# Mutating a minibinder against an HPt domain-containing protein

The target is an HPt domain-containing protein from unclassified Gammaproteobacteria.

Target sequence: MINLNYLKTIFGDDQKEINEFLNLFVNSAQKSVQEIEQATQNKNVRLLKFQLHKLKGSAGNSGFVKLADVCQQAEDHIEQQDWTLIARDCLEIKNYILRLENEVAKKSIACS

Starting minibinder: SEEEREKRRMIKLYLKALPNVVKQFFEKVAELKEKIDSGDEEEVAKIISDVENKIGQIENLLNGIAELYRSL

The two are predicted to dock like this:
Amino acid sequence: MINLNYLKTIFGDDQKEINEFLNLFVNSAQKSVQEIEQATQNKNVRLLKFQLHKLKGSAGNSGFVKLADVCQQAEDHIEQQDWTLIARDCLEIKNYILRLENEVAKKSIACS
Amino acid sequence: SEEEREKRRMIKLYLKALPNVVKQFFEKVAELKEKIDSGDEEEVAKIISDVENKIGQIENLLNGIAELYRSL
């Protein structure tokens, strides 16, 4: 799920900076997941679109193409007003970020 | 604030990445120039698509910088 070749292509071989970038992304994404969950529960379309767009952009910049695709899929389902599919997409996003958090944490532990 | 420091660091990381993606864009353009007369239409179309993708990456990085800066 972490595309290290992509990250090295854009940041170089500086593993310290790559790890810092991954930690910054995960921290921001976890906050976005919390906002997305609240917006989905409250059916707050404005906030949901805002958070999905933001997460899609940062995921694309970080090489998480599948995550960006799920964010786009969620935006499309909002336009269709299909709250069952929106909730499924948002759960997929949450699970993706949870897995990524664990992967990043394993790399941090290995370095200590 | 810690949130503001994190945003500024992310901006700096995007600014570091931006020249590398621009370099890759020029490398793809050079590849297109080399292959444009090859007669391999499928390969040329793939290279054009790759050039377009590099433009998209540059745009996404700039948008990310602008959005983070705006939120400071």

Every structure and outcome below reflects how a prediction model sees the interface, and none comes from a lab measurement.

## 1. A17K and N20D

Both mutations fall in the binder's first helix. Ala17 sits against the target's Ile10 and Phe11, while Asn20 touches that same isoleucine and hydrogen bonds to its backbone.

Predicted affinity decreases sharply, and the model cannot place the mutant reliably. Lysine probably brings too much length and charge to a greasy spot, and aspartate lacks asparagine's hydrogen bond donor. Either could be responsible. The starting sequence remains the working design.

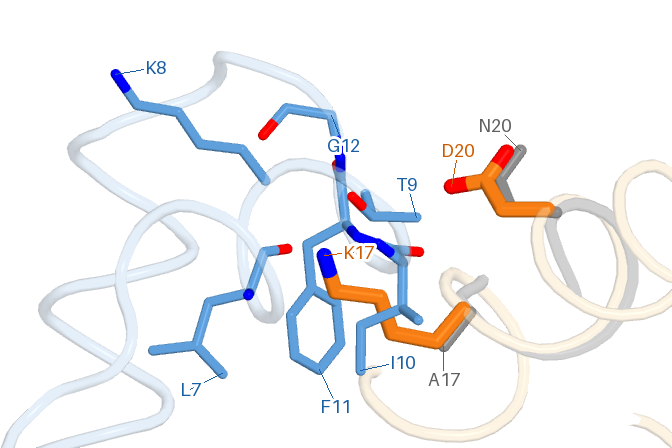
A17K and N20D laid onto the earlier pose near target Thr9, Ile10 and Phe11, with old side chains in gray, new ones in orange and target residues in blue. The close-ups each come from a single predicted structure, whose polar contacts are dashed; the text follows the consensus of the predictions, so the two can differ.

## 2. A17L

Binder Ala17, next to target Ile10 and Phe11, now becomes a larger residue that is still hydrophobic.

The modelled interface deteriorates. Leu17 reaches target Ile10, Phe21 and Asn61, but the binder shifts. Its Glu6, Met10 and Tyr14 lose contact with target Leu24, Phe21 and Asn61, respectively, while new contacts form elsewhere on the helix. The likely reading is that alanine's small size lets the helix sit close, so Ala17 stays.

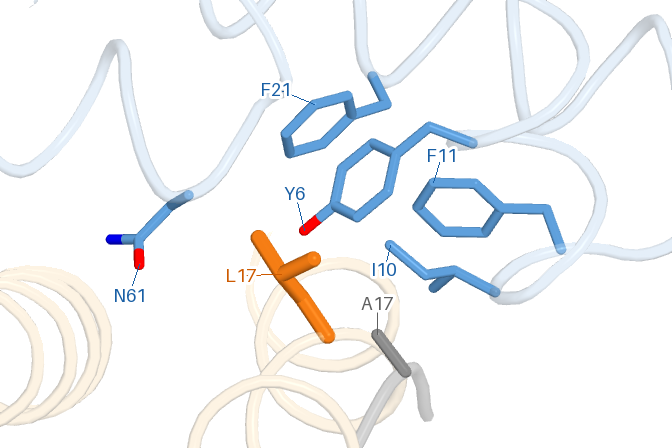
A17L with target Ile10, Phe11, Phe21 and Asn61.

## 3. Y14L

Tyr14, on the binder's first helix, lies against target Phe21 and Asn61. Leucine keeps hydrophobic character but gives up the ring and hydroxyl.

Predicted affinity decreases, and no dependable binding arrangement emerges. A branched aliphatic side chain may be a poor substitute for a flat ring beside the target's phenylalanine. The working design keeps its tyrosine.

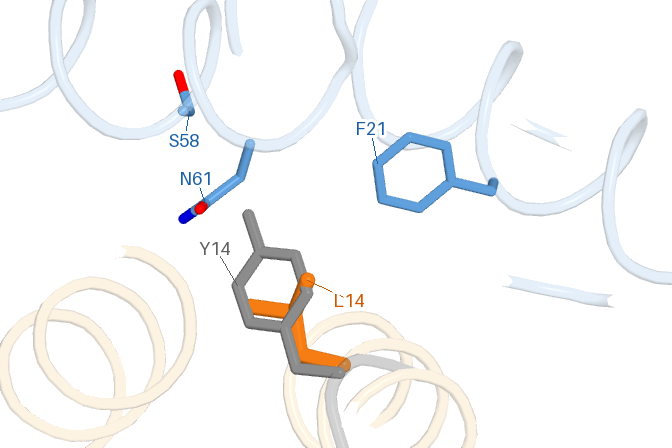
Y14L near target Phe21, Ser58 and Asn61.

## 4. E6D and Y14F

Binder Glu6 touches target Leu24 and hydrogen bonds to target Asn27, and aspartate shortens it by a carbon. Binder Tyr14, beside target Phe21 and Asn61, loses only its hydroxyl.

Conservative as both mutations look, the modelled interface deteriorates and the binder's position becomes uncertain. The shorter acid may fall short of its partners, or the hydroxyl may matter. This mutant cannot separate the two, and neither is kept.

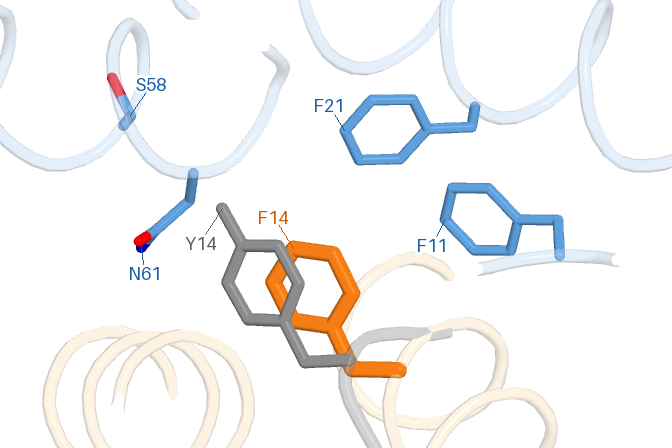
Y14F near target Phe11, Phe21, Ser58 and Asn61.

## 5. Y14Q and K16I

Glutamine replaces the binder ring that meets target Phe21 and Asn61. Isoleucine replaces binder Lys16, which lies along target Glu17 and forms a salt bridge with it.

The pair lowers predicted affinity and leaves the model unsure where the binder sits. Removing an aromatic contact and a charge pair together plausibly costs too much, though their shares are unknown. The working design is unchanged.

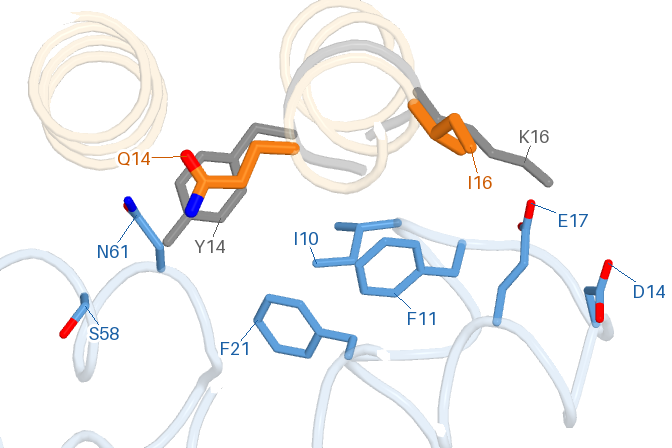
Y14Q and K16I near target Phe11, Glu17, Phe21 and Asn61.

## 6. K16E and N60D

The first mutation reverses the charge on binder Lys16, the partner of target Glu17. The second makes an acid of Asn60, on the binder's second helix, which has a hydrogen bond involving backbone with target Asn61.

Here the modelled interface deteriorates badly, with no trustworthy placement. Glu16 would face another acid, so repulsion is a reasonable suspect, but Asp60 may contribute too. Both are dropped.

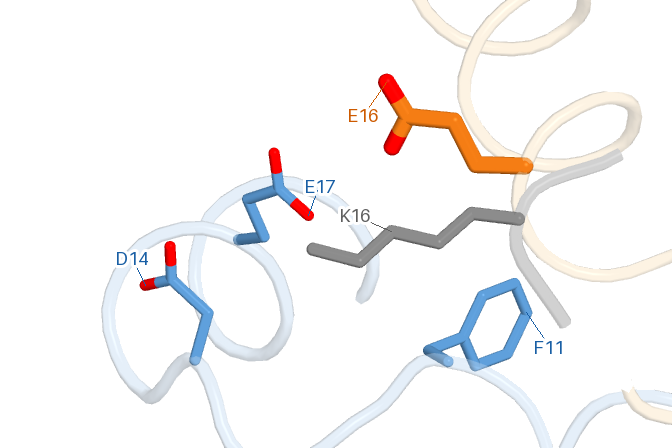
K16E near target Phe11, Asp14 and Glu17.

## 7. M10Q and V21T

Two hydrophobic residues on the binder's first helix become polar. Met10 rests against target Phe21, Leu24 and Phe25, and Val21 against target Ile10.

Predicted affinity increases, and this mutant becomes the working design. Gln10 retains only the contact with target Leu24, and Thr21 just grazes target Asn61. The binder also settles differently. Its Leu13 gains target Glu20, Lys16 gains target Phe11, and Gln57 gains target Gly60. Meanwhile, binder Glu6, Tyr14 and Ala17 lose target Leu24, Asn61 and Phe11, respectively.

The mutated residues' own contacts don't explain the gain. The new seating may, but neither mutation can be credited alone.

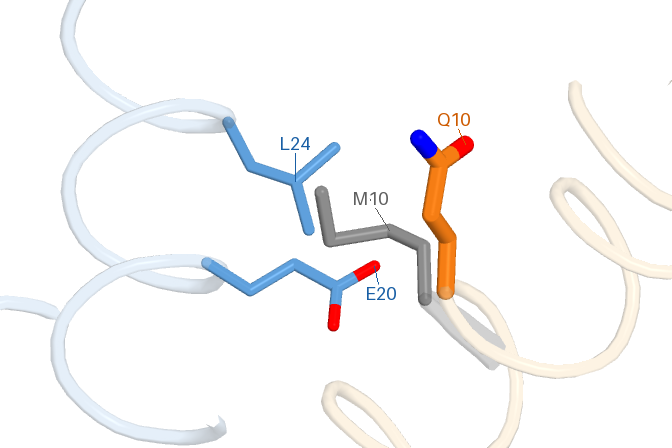
M10Q near target Glu20 and Leu24, with the old binder laid onto the new pose.

## 8. N60E

In the working design's current pose, binder Asn60 touches target Gly57 and Ser58 and hydrogen bonds to target Asn61. Glutamate is longer and negatively charged.

The modelled interface improves. Glu60 stays against target Gly57 and now reaches target Lys54, making both side-chain contact and a salt bridge. That charge pair probably outweighs the lost hydrogen bond. N60E is carried forward alongside M10Q and V21T.

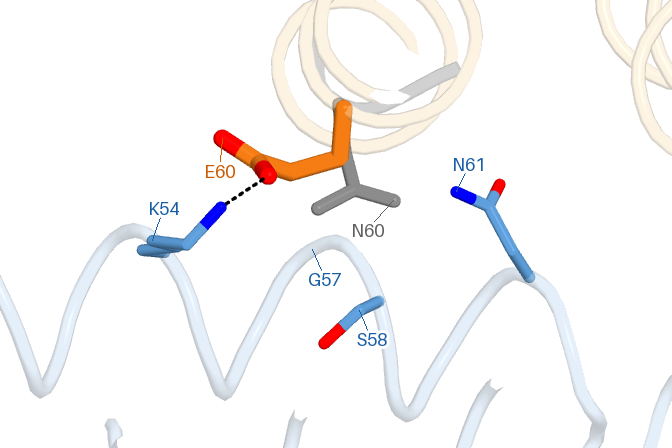
N60E with target Lys54, Gly57, Ser58 and Asn61.

## 9. I58V and E60K

On the binder's second helix, Ile58, which only brushes target Asn61, is trimmed to valine. Glu60, paired with target Lys54, takes the opposite charge.

A large decrease in predicted affinity follows, and the model finds no convincing way to dock the mutant. Setting lysine against lysine is the more obvious explanation, although Val58 could also disturb the binder's own packing. Neither mutation is retained.

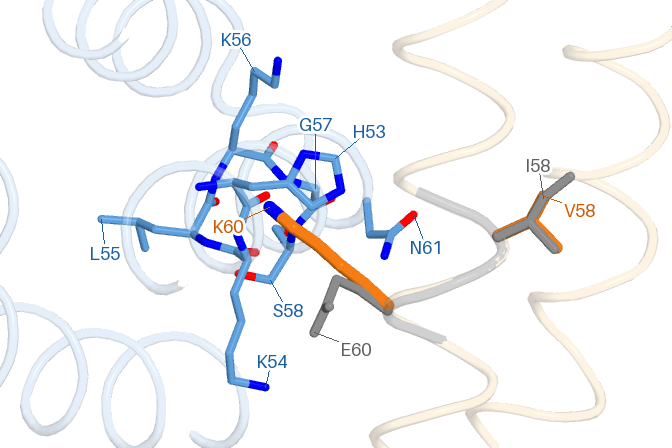
I58V and E60K laid onto the earlier pose near target Lys54, Gly57, Ser58 and Asn61.

## 10. A17R and E60D

Binder Ala17, now nestled against target Ile10 and Phe21, becomes arginine. Binder Glu60, the partner of target Lys54, keeps its charge but gets shorter.

The modelled interface deteriorates severely, and the pose is unreliable. Arginine likely crowds position 17, consistent with the lysine and leucine mutants. Aspartate may also struggle to reach target Lys54, but it is not tested alone. The working design stands.

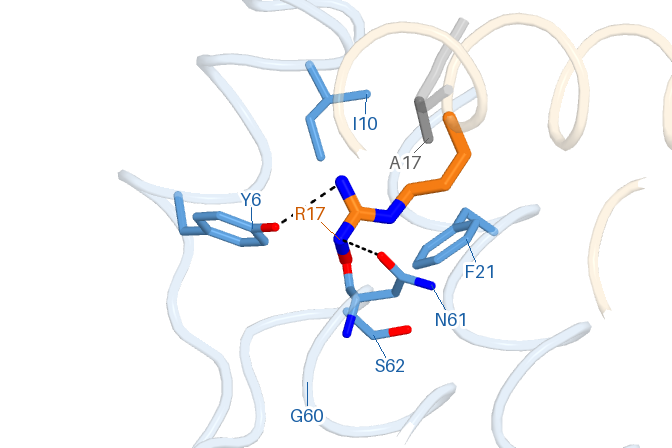
A17R near target Tyr6, Ile10, Phe21 and Asn61.

## 11. Q10A

Binder Gln10, whose contact is with target Leu24, is cut back to a methyl group.

Predicted affinity is essentially unchanged. Ala10 still touches the leucine, suggesting that glutamine's amide adds little and that the part nearest the backbone is enough. With nothing gained, the working design keeps Gln10.

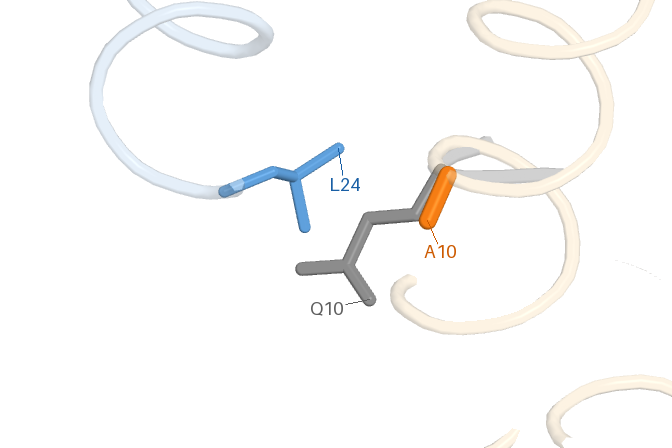
Q10A beside target Leu24.

## 12. G56L

Gly56, on the binder's second helix, makes only glancing contact with target Gly57. Leucine adds a sizeable hydrophobic side chain.

The modelled interface holds about level. Leu56 lies against target His53, Lys56 and Gly57, while binder Glu59 loses its hydrogen bond to that histidine. The gain and loss may cancel, or leucine may earn little on this fairly polar surface. Gly56 remains.

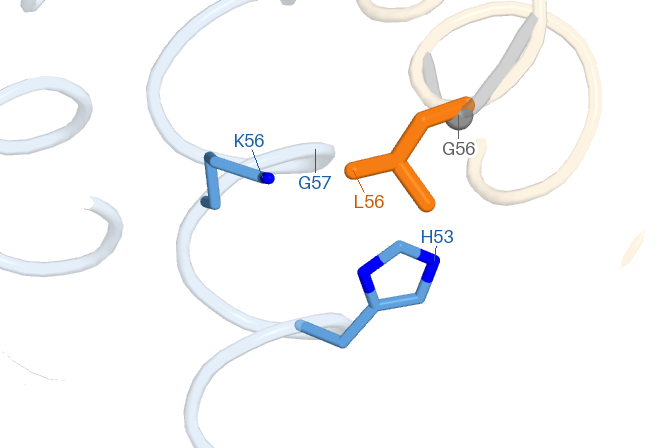
G56L with target His53, Lys56 and Gly57.

## 13. E60L

Leucine takes the place of binder Glu60, which touches target Lys54 and Gly57 and forms a salt bridge with the lysine.

Predicted affinity decreases steeply. Leu60 still touches both residues and adds target Ser58, but it cannot make the salt bridge, and binder Glu59 loses its bond to target His53. New hydrogen bonds from binder Asn20, Thr21 and Asn53 to target Tyr6, Asn61 and Lys56, respectively, do not compensate.

As a single mutation, this is good evidence that filling the space is not enough and the carboxylate matters. Glu60 stays.

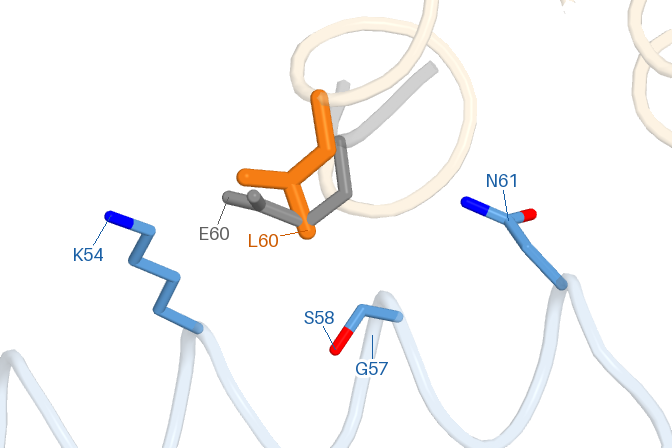
E60L with target Lys54, Gly57, Ser58 and Asn61.

## 14. Y14W

Binder Tyr14 lies across target Phe21 and Leu24 in the working design. Tryptophan offers a larger ring system.

The modelled interface deteriorates markedly. Trp14 keeps the phenylalanine contact but loses the leucine, and on the other helix binder Glu60 loses its salt bridge to target Lys54. The bulkier ring may disturb how both helices meet the target. Together with the earlier mutants here, this suggests a need for tyrosine's particular shape, and it is retained.

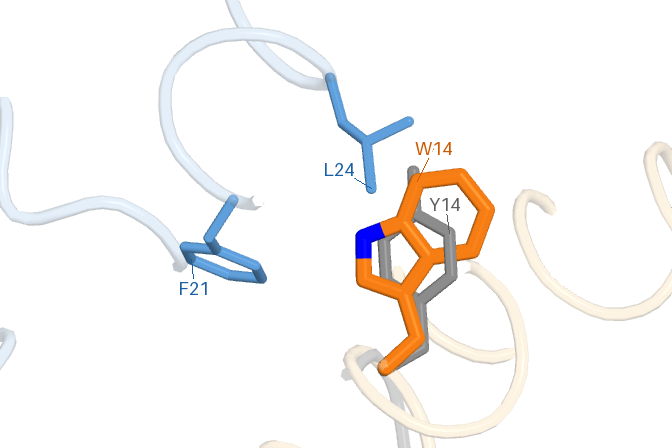
Y14W with target Phe21 and Leu24.

## 15. K54Q and Q57F

Both mutations are on the binder's second helix. Binder Lys54 has no consistent target contact. Binder Gln57 lies over target Gly57, Gly60 and Asn61, with a hydrogen bond to the last that involves backbone.

Predicted affinity decreases greatly, and the model no longer settles on a pose. Glycines let a neighbouring helix come very close, so a rigid phenyl ring may not fit where flexible glutamine does. An indirect effect of K54Q cannot be excluded. Both are discarded.

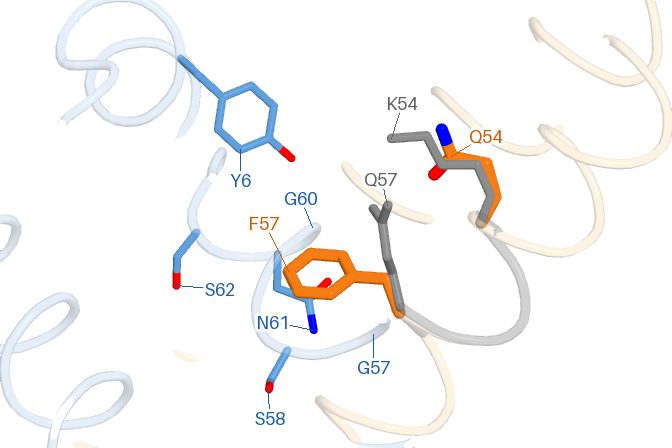
K54Q and Q57F laid onto the earlier pose near target Gly57, Ser58, Gly60 and Asn61.

## 16. Q10L and K16V

Binder Gln10, beside target Leu24, becomes leucine. Binder Lys16, which touches target Phe11 and forms a salt bridge with target Glu17, becomes valine.

The result is a large deterioration of the modelled interface. Leu10 meets target Phe21 instead of Leu24, and Val16 keeps only target Phe11. Binder Asn20 gains a hydrogen bond to the backbone of target Ile10, while binder Gln57 loses contact with target Gly57.

The missing salt bridge is a plausible cause, since every mutant lacking Lys16 fares worse, but each also carries another mutation. The working design stays as it is.

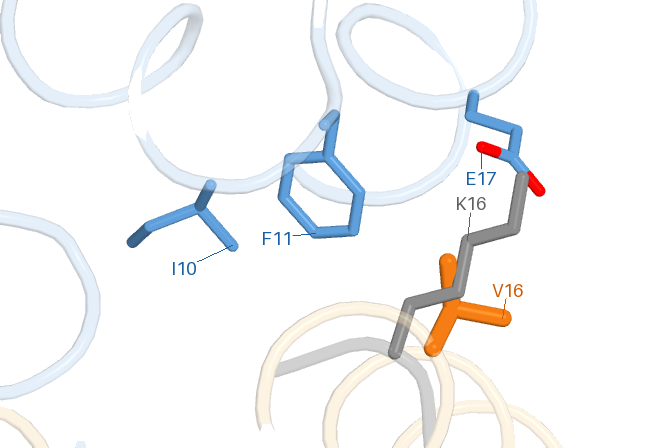
K16V with target Ile10, Phe11 and Glu17.

## 17. A17L and V29I

Leucine again replaces binder Ala17, this time in the pose where it touches target Ile10 and Phe21. Binder Val29, on the same helix but without a regular target contact, becomes isoleucine.

Predicted affinity decreases. Leu17 adds target Phe11 and Asn61 to its contacts, and binder Thr21 gains a hydrogen bond to that asparagine. Ile29 stays clear of the target. However, the salt bridge between binder Glu60 and target Lys54 disappears. Since A17L also hurts on its own, extra bulk at position 17 is the likelier cause. Neither mutation is kept.

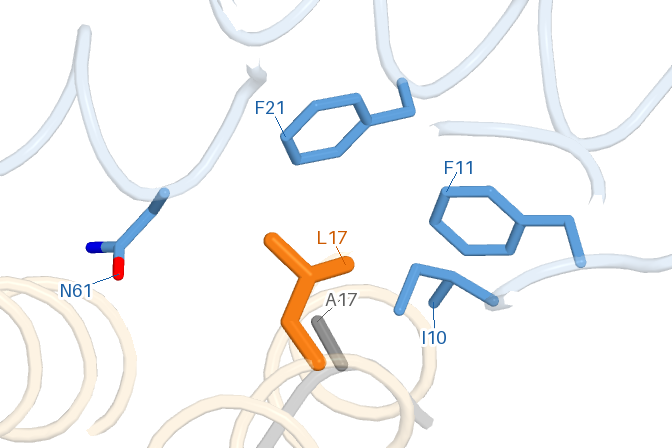
A17L with target Ile10, Phe11, Phe21 and Asn61.

## The final design

The best design overall is mutant 8, which carries M10Q, V21T and N60E. Its modelled interface is confidently placed and much improved over the start.

Final sequence: SEEEREKRRQIKLYLKALPNTVKQFFEKVAELKEKIDSGDEEEVAKIISDVENKIGQIEELLNGIAELYRSL

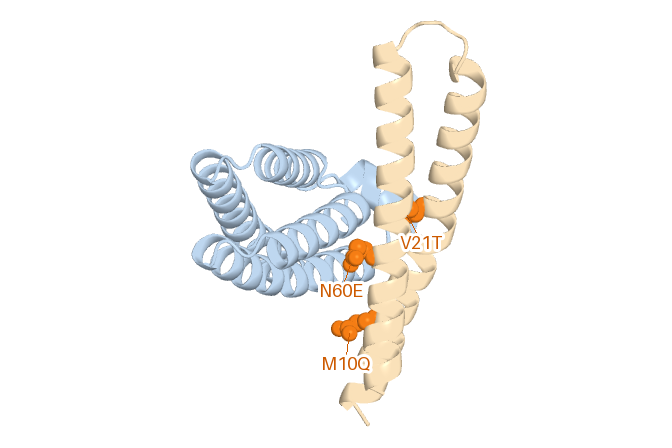
The whole final complex, with the target in pale blue, the binder in pale orange and side chains that differ from the start as orange spheres.

## What this target wants from a binder

The predictions favor a close fit between the binder's first helix and the hydrophobic patch of target Ile10, Phe11, Phe21 and Leu24. That means a small alanine at binder position 17 and tyrosine at 14. Binder Leu13 and Asn20 also contact this patch, though neither is tested alone. Position 10 accepts glutamine or alanine.

Around the patch, the predictions favor complementary charges. Binder Arg9 and Lys16 pair with target Glu20 and Glu17, respectively. The clearest evidence is for glutamate at binder position 60, reaching target Lys54. Nearby, binder Gln57 covers target Gly57 and Gly60, Glu59 hydrogen bonds to target His53, and Leu61 touches target Asn61.

The predictions argue against enlarging binder Ala17, replacing Tyr14 or removing the carboxylate of Glu60. Less firmly, they disfavor losing binder Lys16 or putting a ring at position 57. Extra contacts alone are a poor guide: leucines at binder positions 17, 56 and 60 all touch more of the target, and none increases predicted affinity.